The target is a CENP-V/GFA domain-containing protein from leotiomyceta.

Target sequence: MPTNGRCLCGDVKVQITTPISTLSSLVCHCANCKRRSGGVASYAFMVPKEHASITGDNHVNHSDPNTSSGKPMQRSMCSRCGSPVRIIEGHAPDVWCLQYGLFADEVELPRPKLELFRSKACGWVAEVGEDVKETQ

Starting minibinder sequence: GRRRRMTADELMDELREILPDLVEALELFLILREVVEEPGPENNAAHRRDIERALRKAGDRPRLRALIERVAEQI

Predicted starting complex, target first:
């Protein structure tokens, strides 16, 4: 069965058609991820784009050039409520990183697999990833 | 070692040629990208740890290990 998620106001709807248990995921502590998520870290499922869909007229994208490579990162959100929705790493356009919060109340949110920028984590935040990279 | 300037685009292209799983390719790209994008002796300890992490994830897959070792030559 597919897993459904939504932004805060419900205008942007997302669906993942493969079982959540088969997905990899990440947590990122970098400053950009904190600013975009509004939290102390950003959590996302990594999903091949053919296994996910996003609908809703208020789904908007920001092409973020603030990357070390200069290749922009695509960061989307709901324009009505501000909920962050999707991140696309420019080097991997066919993988969608879908924000964990979209699926609140839909599934038990799993421990993330890859933890990035651990050295930037707030000192009171415990290590949560199964595979931890201190820098990126 | 001899310096080689593999770019992030080249790293991802090579990972995708070796790995049929797009998400695994992205995971390894994220582990290795700073080795190719952030050269400098001040980063070498972190880069060596990234190489070790990537090699553990690669296991006994020879083509993948060879790519990771090529990346390591940039340190």

All structures and binding changes below are computed predictions, not measurements.

The first round puts glutamate in place of Asp9 and tyrosine in place of Arg16, both in binder helix 1. The variant is predicted to bind far less strongly than the starting design, which remains the reference. Asp9 forms a salt bridge with target Lys71 and a hydrogen bond to target His91, while Arg16 has no steady contact. The variant has no reliable pose, so the contacts cannot explain the loss.

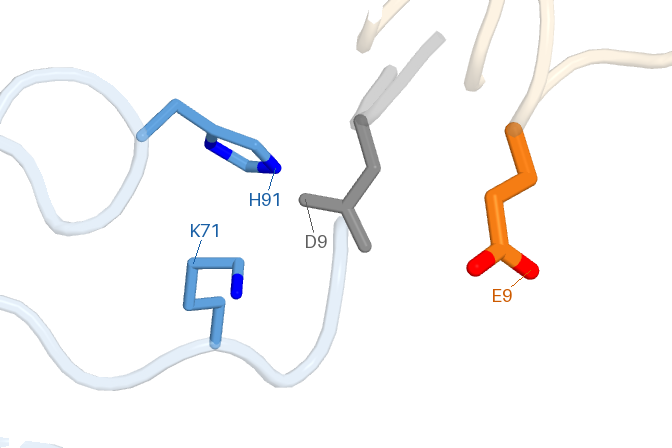
Glutamate in place of Asp9, laid onto the earlier design's pose near target Lys71 and His91, with the old side chain gray, the new one orange and target residues blue. Throughout, dashed lines are the polar contacts of just the one model drawn; the text counts only contacts that most of the models share.

Round 2 pairs tyrosine in place of Arg16 with glutamate in place of Ile31, in helix 2. Predicted engagement with the target fades, and both mutations are dropped. Ile31 rests against target Leu114, a nonpolar neighbor that may suit a carboxylate poorly, but the pose is uncertain and the tyrosine could also be responsible.

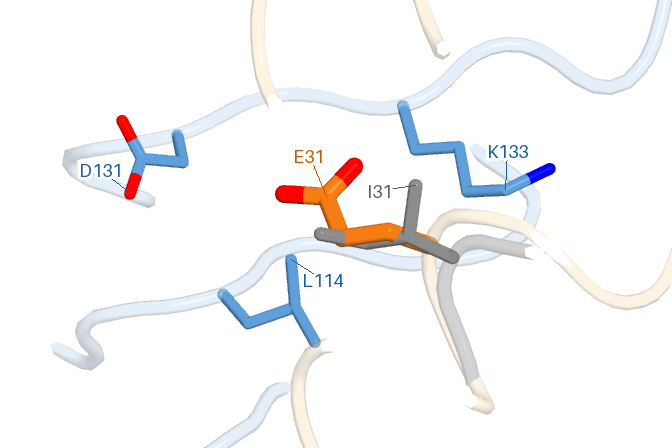
Glutamate in place of Ile31, with target Leu114, Asp131 and Lys133.

With aspartate in place of Glu27 in helix 2 and valine in place of Ala46 in helix 3, the binder likely ranks far below the reference. Glu27 hydrogen-bonds to target Ser24 and lies against target Met46, whereas binder Ala46 has no steady contact. The shorter acid may serve these target residues less well, though no dependable pose confirms this. Neither mutation is kept.

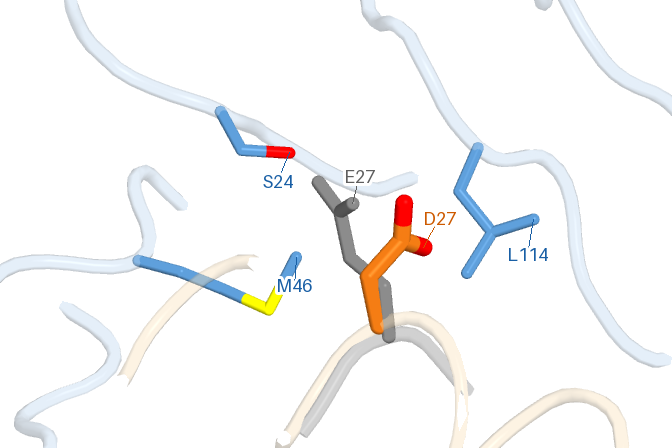
Aspartate in place of Glu27, with target Ser24, Met46 and Leu114.

Round 4 introduces histidine in place of Ala8 and tyrosine in place of Glu34. Judged against the reference, the predicted hold on the target is much looser, and the variant is set aside. Ala8, in helix 1, touches target His91, and Glu34, in helix 2, has no stable partner. Either ring might crowd the interface, but the variant's placement is too uncertain to tell.

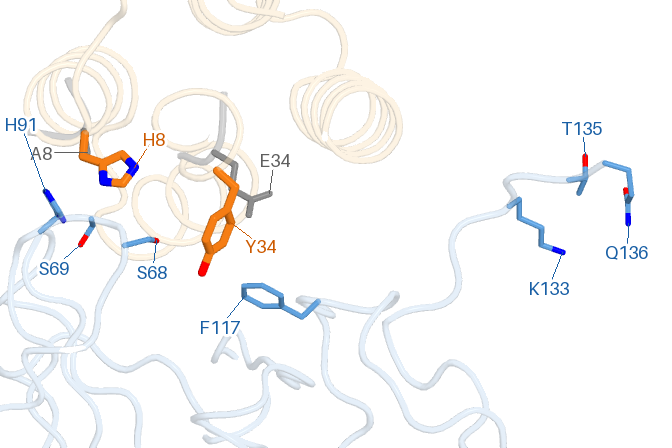
Histidine in place of Ala8 and tyrosine in place of Glu34, with target residues including His91, Lys133 and Thr135.

The round 5 variant, with asparagine in place of both Asp9 and Arg16, is expected to bind far less strongly and is discarded. A neutral amide cannot reproduce the salt bridge from Asp9 to target Lys71, but without a reliable pose the cause is unresolved. Like round 1, this pair also removes binder Arg16.

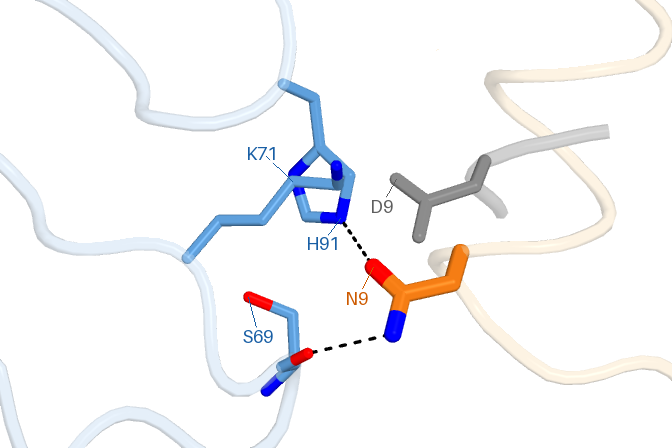
Asparagine in place of Asp9, with target Ser69, Lys71 and His91.

Round 6 places leucine in place of Arg53 and arginine in place of Lys57, both in helix 3. Modelled engagement intensifies, and the variant becomes the reference. Arg53 originally lies against target Asp131 and pairs with its charge. Leu53 preserves the packing, while Arg57 takes over the salt bridge from a previously unengaged position. Binder Asp50 also gains contact with target Lys133. Dividing packing and charge pairing between two residues may fit this strand better, although neither mutation is tested alone.

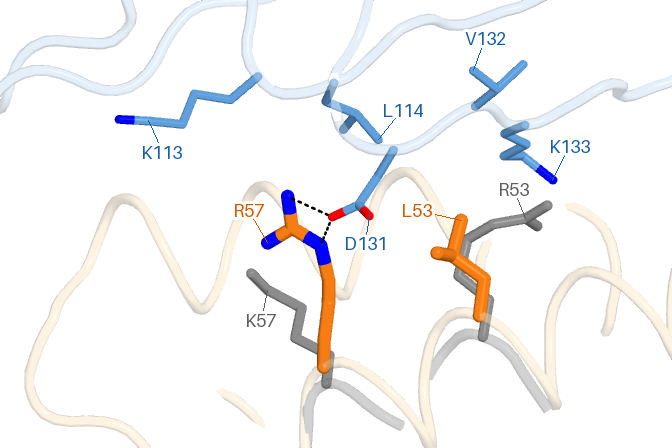
Leucine in place of Arg53 and arginine in place of Lys57, with target residues including Asp131 and Lys133.

With aspartate in place of both Val23 and Glu27 in helix 2, the binder likely ranks below the reference, which stands. Asp23 retains valine's contacts with target Met46 and Pro48 and adds hydrogen bonds to target Ser24. Asp27 loses glutamate's hydrogen bond to that serine and its contact with target Leu114. Binder Leu26 and Phe29 also lose target Glu89, and binder Leu30 loses target Leu116. The new contacts apparently do not offset weaker packing and a charge beside nonpolar residues.

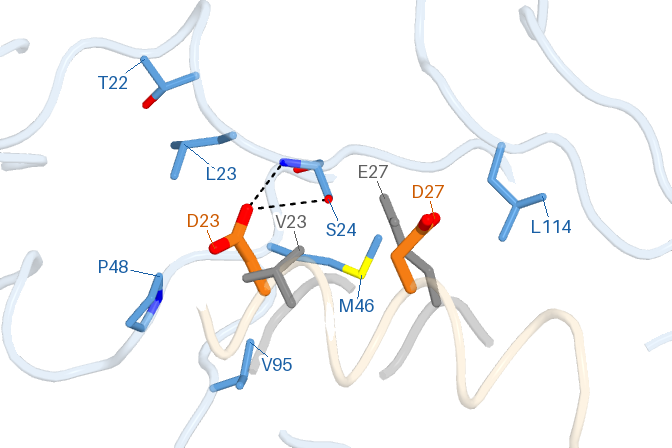
Aspartate in place of Val23 and Glu27, with target residues including Ser24, Met46 and Pro48.

Round 8 combines glutamate in place of Asp9 with valine in place of Ile31. The modelled hold is neither firmer nor looser, so the reference is unchanged. Glu9 gives up the bonds to target Lys71 and His91 and only grazes the histidine. Val31 still meets target Leu114, though the backbone hydrogen bond to target Lys133 disappears. The tolerance of Glu9 here suggests that replacing Arg16 contributes to the loss in round 1.

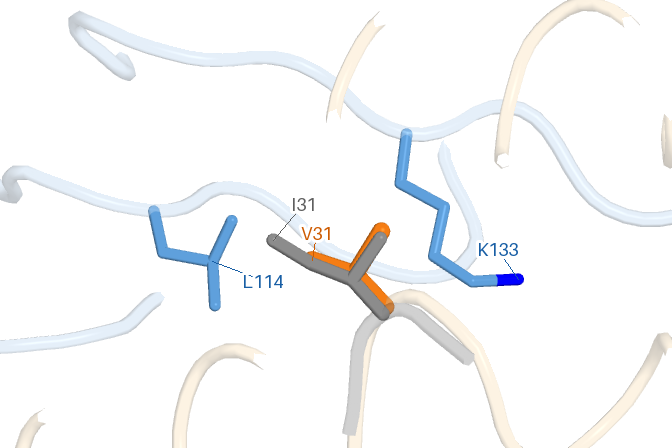
Valine in place of Ile31, with target Leu114 and Lys133.

The round 9 variant, with histidine in place of Glu38, is predicted to bind about as strongly and is not adopted. This loop position is peripheral: glutamate brushes target Ser68 and Gln136, and histidine brushes only the serine. A salt bridge between binder Glu34 and target Lys133 is lost at no evident cost.

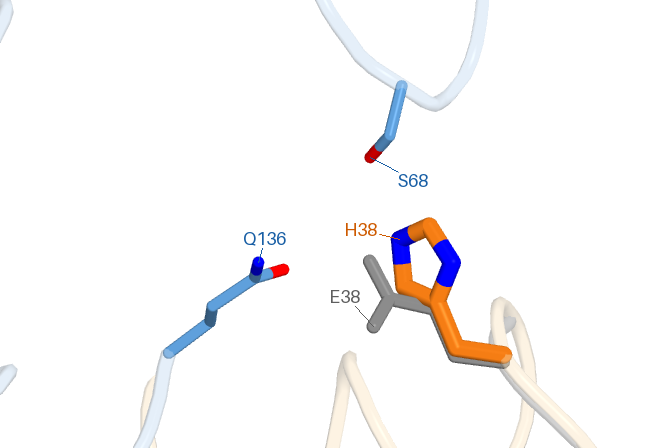
Histidine in place of Glu38, with target Ser68 and Gln136.

In round 10, with histidine in place of Gln74 in helix 4, computed engagement fades, and the glutamine stays. Neither residue makes steady contact with the target, so the contacts offer no explanation.

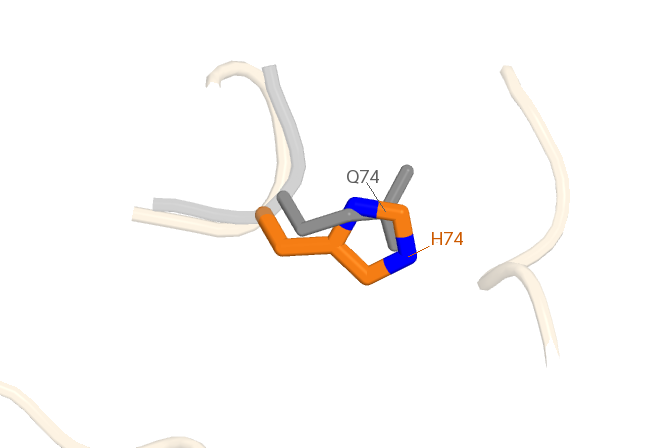
Histidine in place of Gln74, with no target residue close enough to be drawn.

With isoleucine in place of Leu26 in helix 2 and methionine in place of Arg49 in helix 3, the binder likely ranks far below the reference. Leu26 nestles among target Met46, Glu89, Ala92 and Val95; isoleucine reaches only the alanine and valine. Binder Phe29 also loses target Glu89. Met49 settles against target Glu134, which arginine only skims, and binder Leu22 gains some packing. Isoleucine branches nearer the backbone and may fill the site poorly, though its effect is not isolated. Both mutations are dropped.

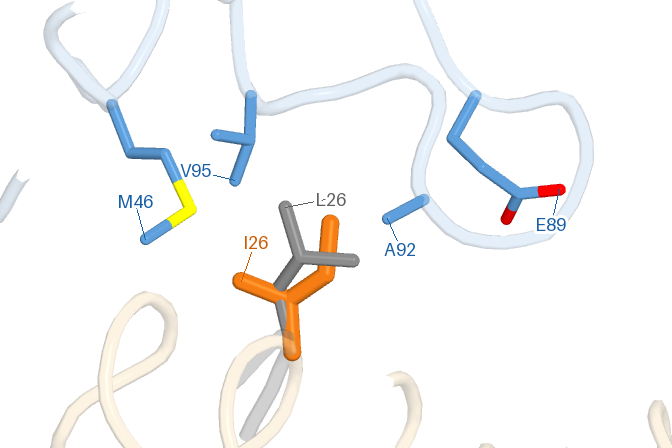
Isoleucine in place of Leu26, with target Met46, Glu89, Ala92 and Val95.

Round 12 puts alanine in place of Asp9 and lysine in place of Arg57. The predicted hold is essentially that of the reference, which is retained. Ala9 loses both polar links, to target Lys71 and His91, again suggesting that they are dispensable. Lys57 maintains the salt bridge to target Asp131, so either positive side chain appears to serve.

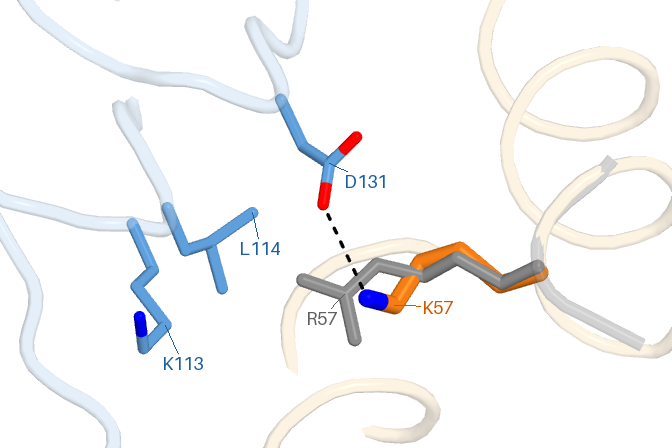
Lysine in place of Arg57, with target Lys113, Leu114 and Asp131.

The round 13 variant, with glycine in place of Glu34 and serine in place of loop residue Gly40, is predicted to bind more strongly and becomes the reference. Glu34's salt bridge to target Lys133 and contact with target Thr135 give way to a faint touch on target Gln136. Position 40 has no steady contact before or after. Binder Leu30 gains target Leu114 and binder Arg33 gains target Gln136, while binder Arg16 and Glu37 lose target Asp94 and Ser69, respectively. Removing bulk may let helix 2 seat better, consistent with the tyrosine result in round 4, but the serine may also contribute.

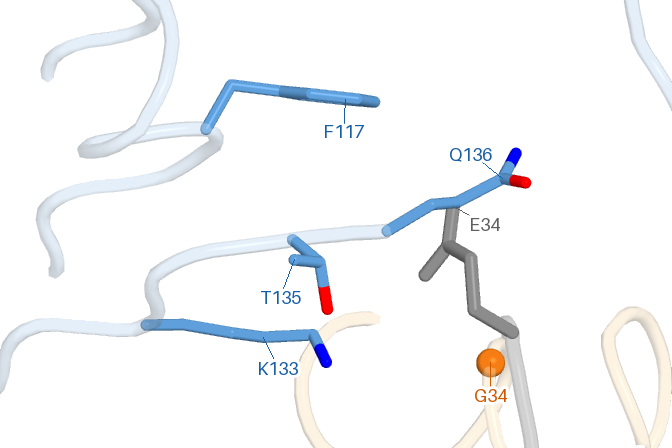
Glycine in place of Glu34, with target Phe117, Lys133, Thr135 and Gln136.

Round 14 introduces proline in place of Leu22, early in helix 2. Predicted engagement intensifies, and the mutation is carried into the reference. Leucine only grazes target Asp94 and Val95, whereas proline sits against target Pro48 and Val95. Binder Arg16 regains its salt bridge to target Asp94, though binder Leu30 loses target Leu114. The compact ring plausibly fits this nonpolar patch better, and proline is usually tolerated near the start of a helix.

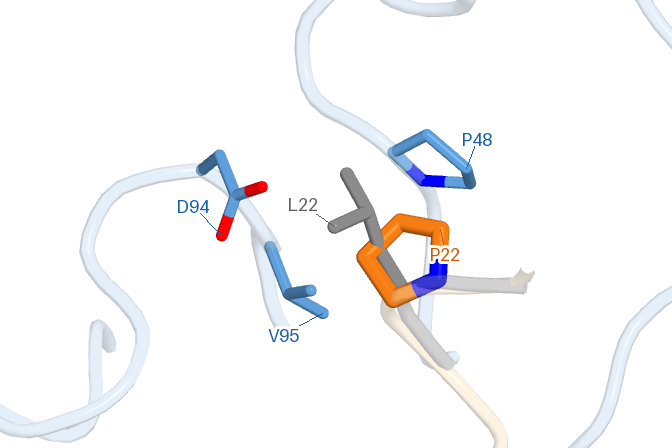
Proline in place of Leu22, with target Pro48, Asp94 and Val95.

With glutamate in place of Arg33 in helix 2 and glutamine in place of Glu38, the binder likely ranks alongside the reference and does not replace it. Arg33's salt bridge to target Glu89 becomes a close approach of like charges, and its contact with target Gln136 is lost. Gln38 remains marginal, while binder Glu37 gains target Ser69. Exposure to solvent may soften the expected repulsion.

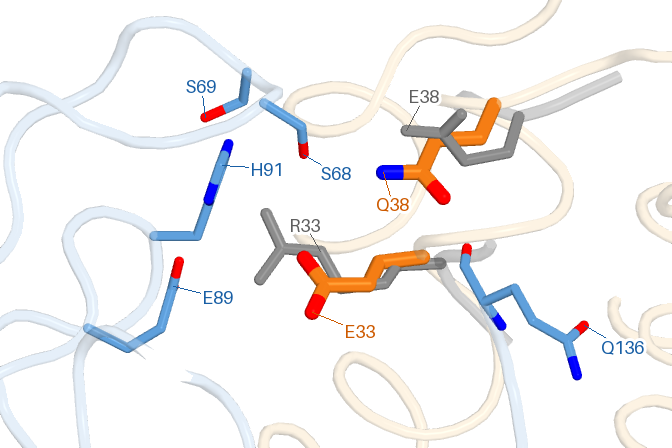
Glutamate in place of Arg33 and glutamine in place of Glu38, with target residues including Ser68, Glu89 and Gln136.

Round 16 puts asparagine in place of Leu26 and tyrosine in place of Phe29, both in helix 2. The modelled hold is looser than that of the reference, and neither is kept. Asn26 hydrogen-bonds to target Glu89 but loses target Val95; Tyr29 hydrogen-bonds to target His91 but loses Glu89. Binder Leu30, Arg33 and Glu37 also lose their links to target Leu116, Glu89 and Ser68, respectively. As in round 7, added hydrogen bonds seem a poor exchange for packing.

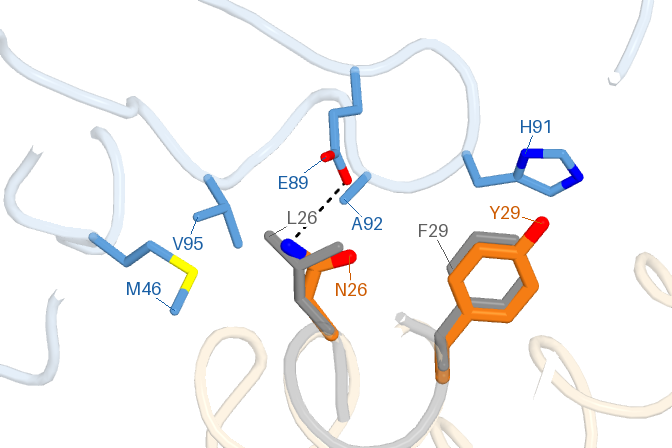
Asparagine in place of Leu26 and tyrosine in place of Phe29, with target residues including Glu89, His91 and Val95.

The round 17 variant, with valine in place of Arg33 and proline in place of Ala45, is expected to bind about as strongly and is not adopted. Val33 lacks the salt bridge to target Glu89 and only brushes target Gln136. Position 45, in helix 3, has no steady contact either way. Binder Glu37 trades its hydrogen bond to target Ser68 for packing against target Ser69. Together with round 15, this suggests that Arg33's bridge adds little.

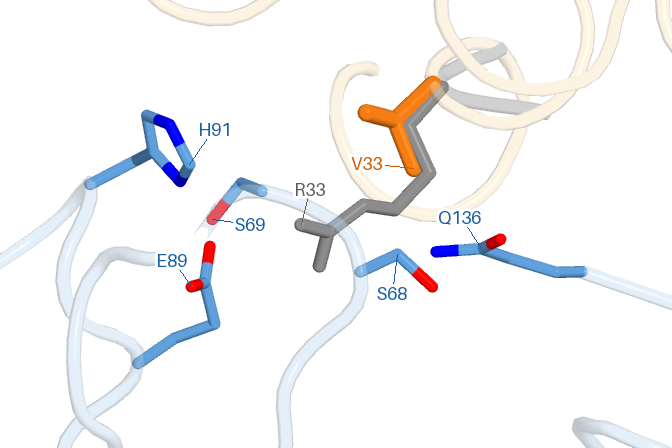
Valine in place of Arg33, with target residues including Glu89 and Gln136.

The best design is the round 14 variant, which carries Pro22, Gly34, Ser40, Leu53 and Arg57. It is predicted to bind far more strongly than the starting design, with a confidently modelled interface.

Final sequence: GRRRRMTADELMDELREILPDPVEALELFLILRGVVEEPSPENNAAHRRDIELALRRAGDRPRLRALIERVAEQI

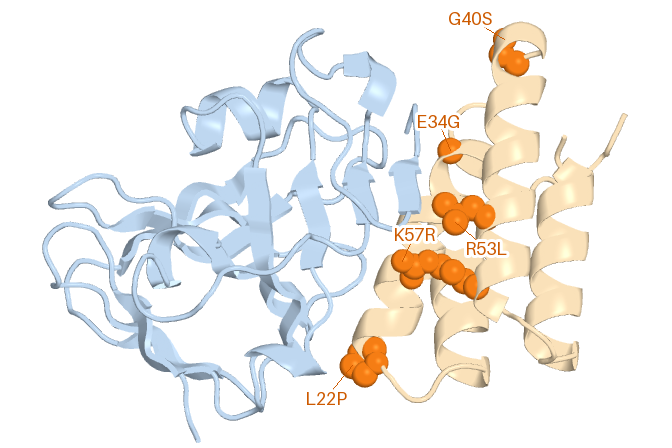
The final complex, with the target pale blue, the binder pale orange and side chains that differ from the start as orange spheres.

For this target, the predictions favor a closely fitting, largely nonpolar face on binder helix 2. Pro22 and Val23 cover target Pro48 and Val95, with the valine also reaching target Met46. Leu26 fills the site at target Glu89, Ala92 and Val95, and Phe29 lies against target Glu89 and His91. Leu30 meets target Leu116, and isoleucine or valine at position 31 meets target Leu114. Around this face, the favored residues are glutamate at position 27 for target Ser24, glycine at 34 together with serine at 40, and leucine at 53 with a positive residue at 57 for target Asp131. In helix 1, Ala8 and Met12 rest on target His91, and Arg16, which pairs with target Asp94, is best retained. Binder positions 9, 33 and 38 appear permissive.

The predictions disfavor acids at binder positions 23 and 31, a shorter acid at 27, isoleucine or asparagine at 26, tyrosine at 29 and bulky rings at 8 and 34, although all of these warnings rest on paired mutations. Histidine at 74 is disfavored on its own, for no evident reason. Overall, the predictions favor preserving close packing over adding hydrogen bonds at its expense.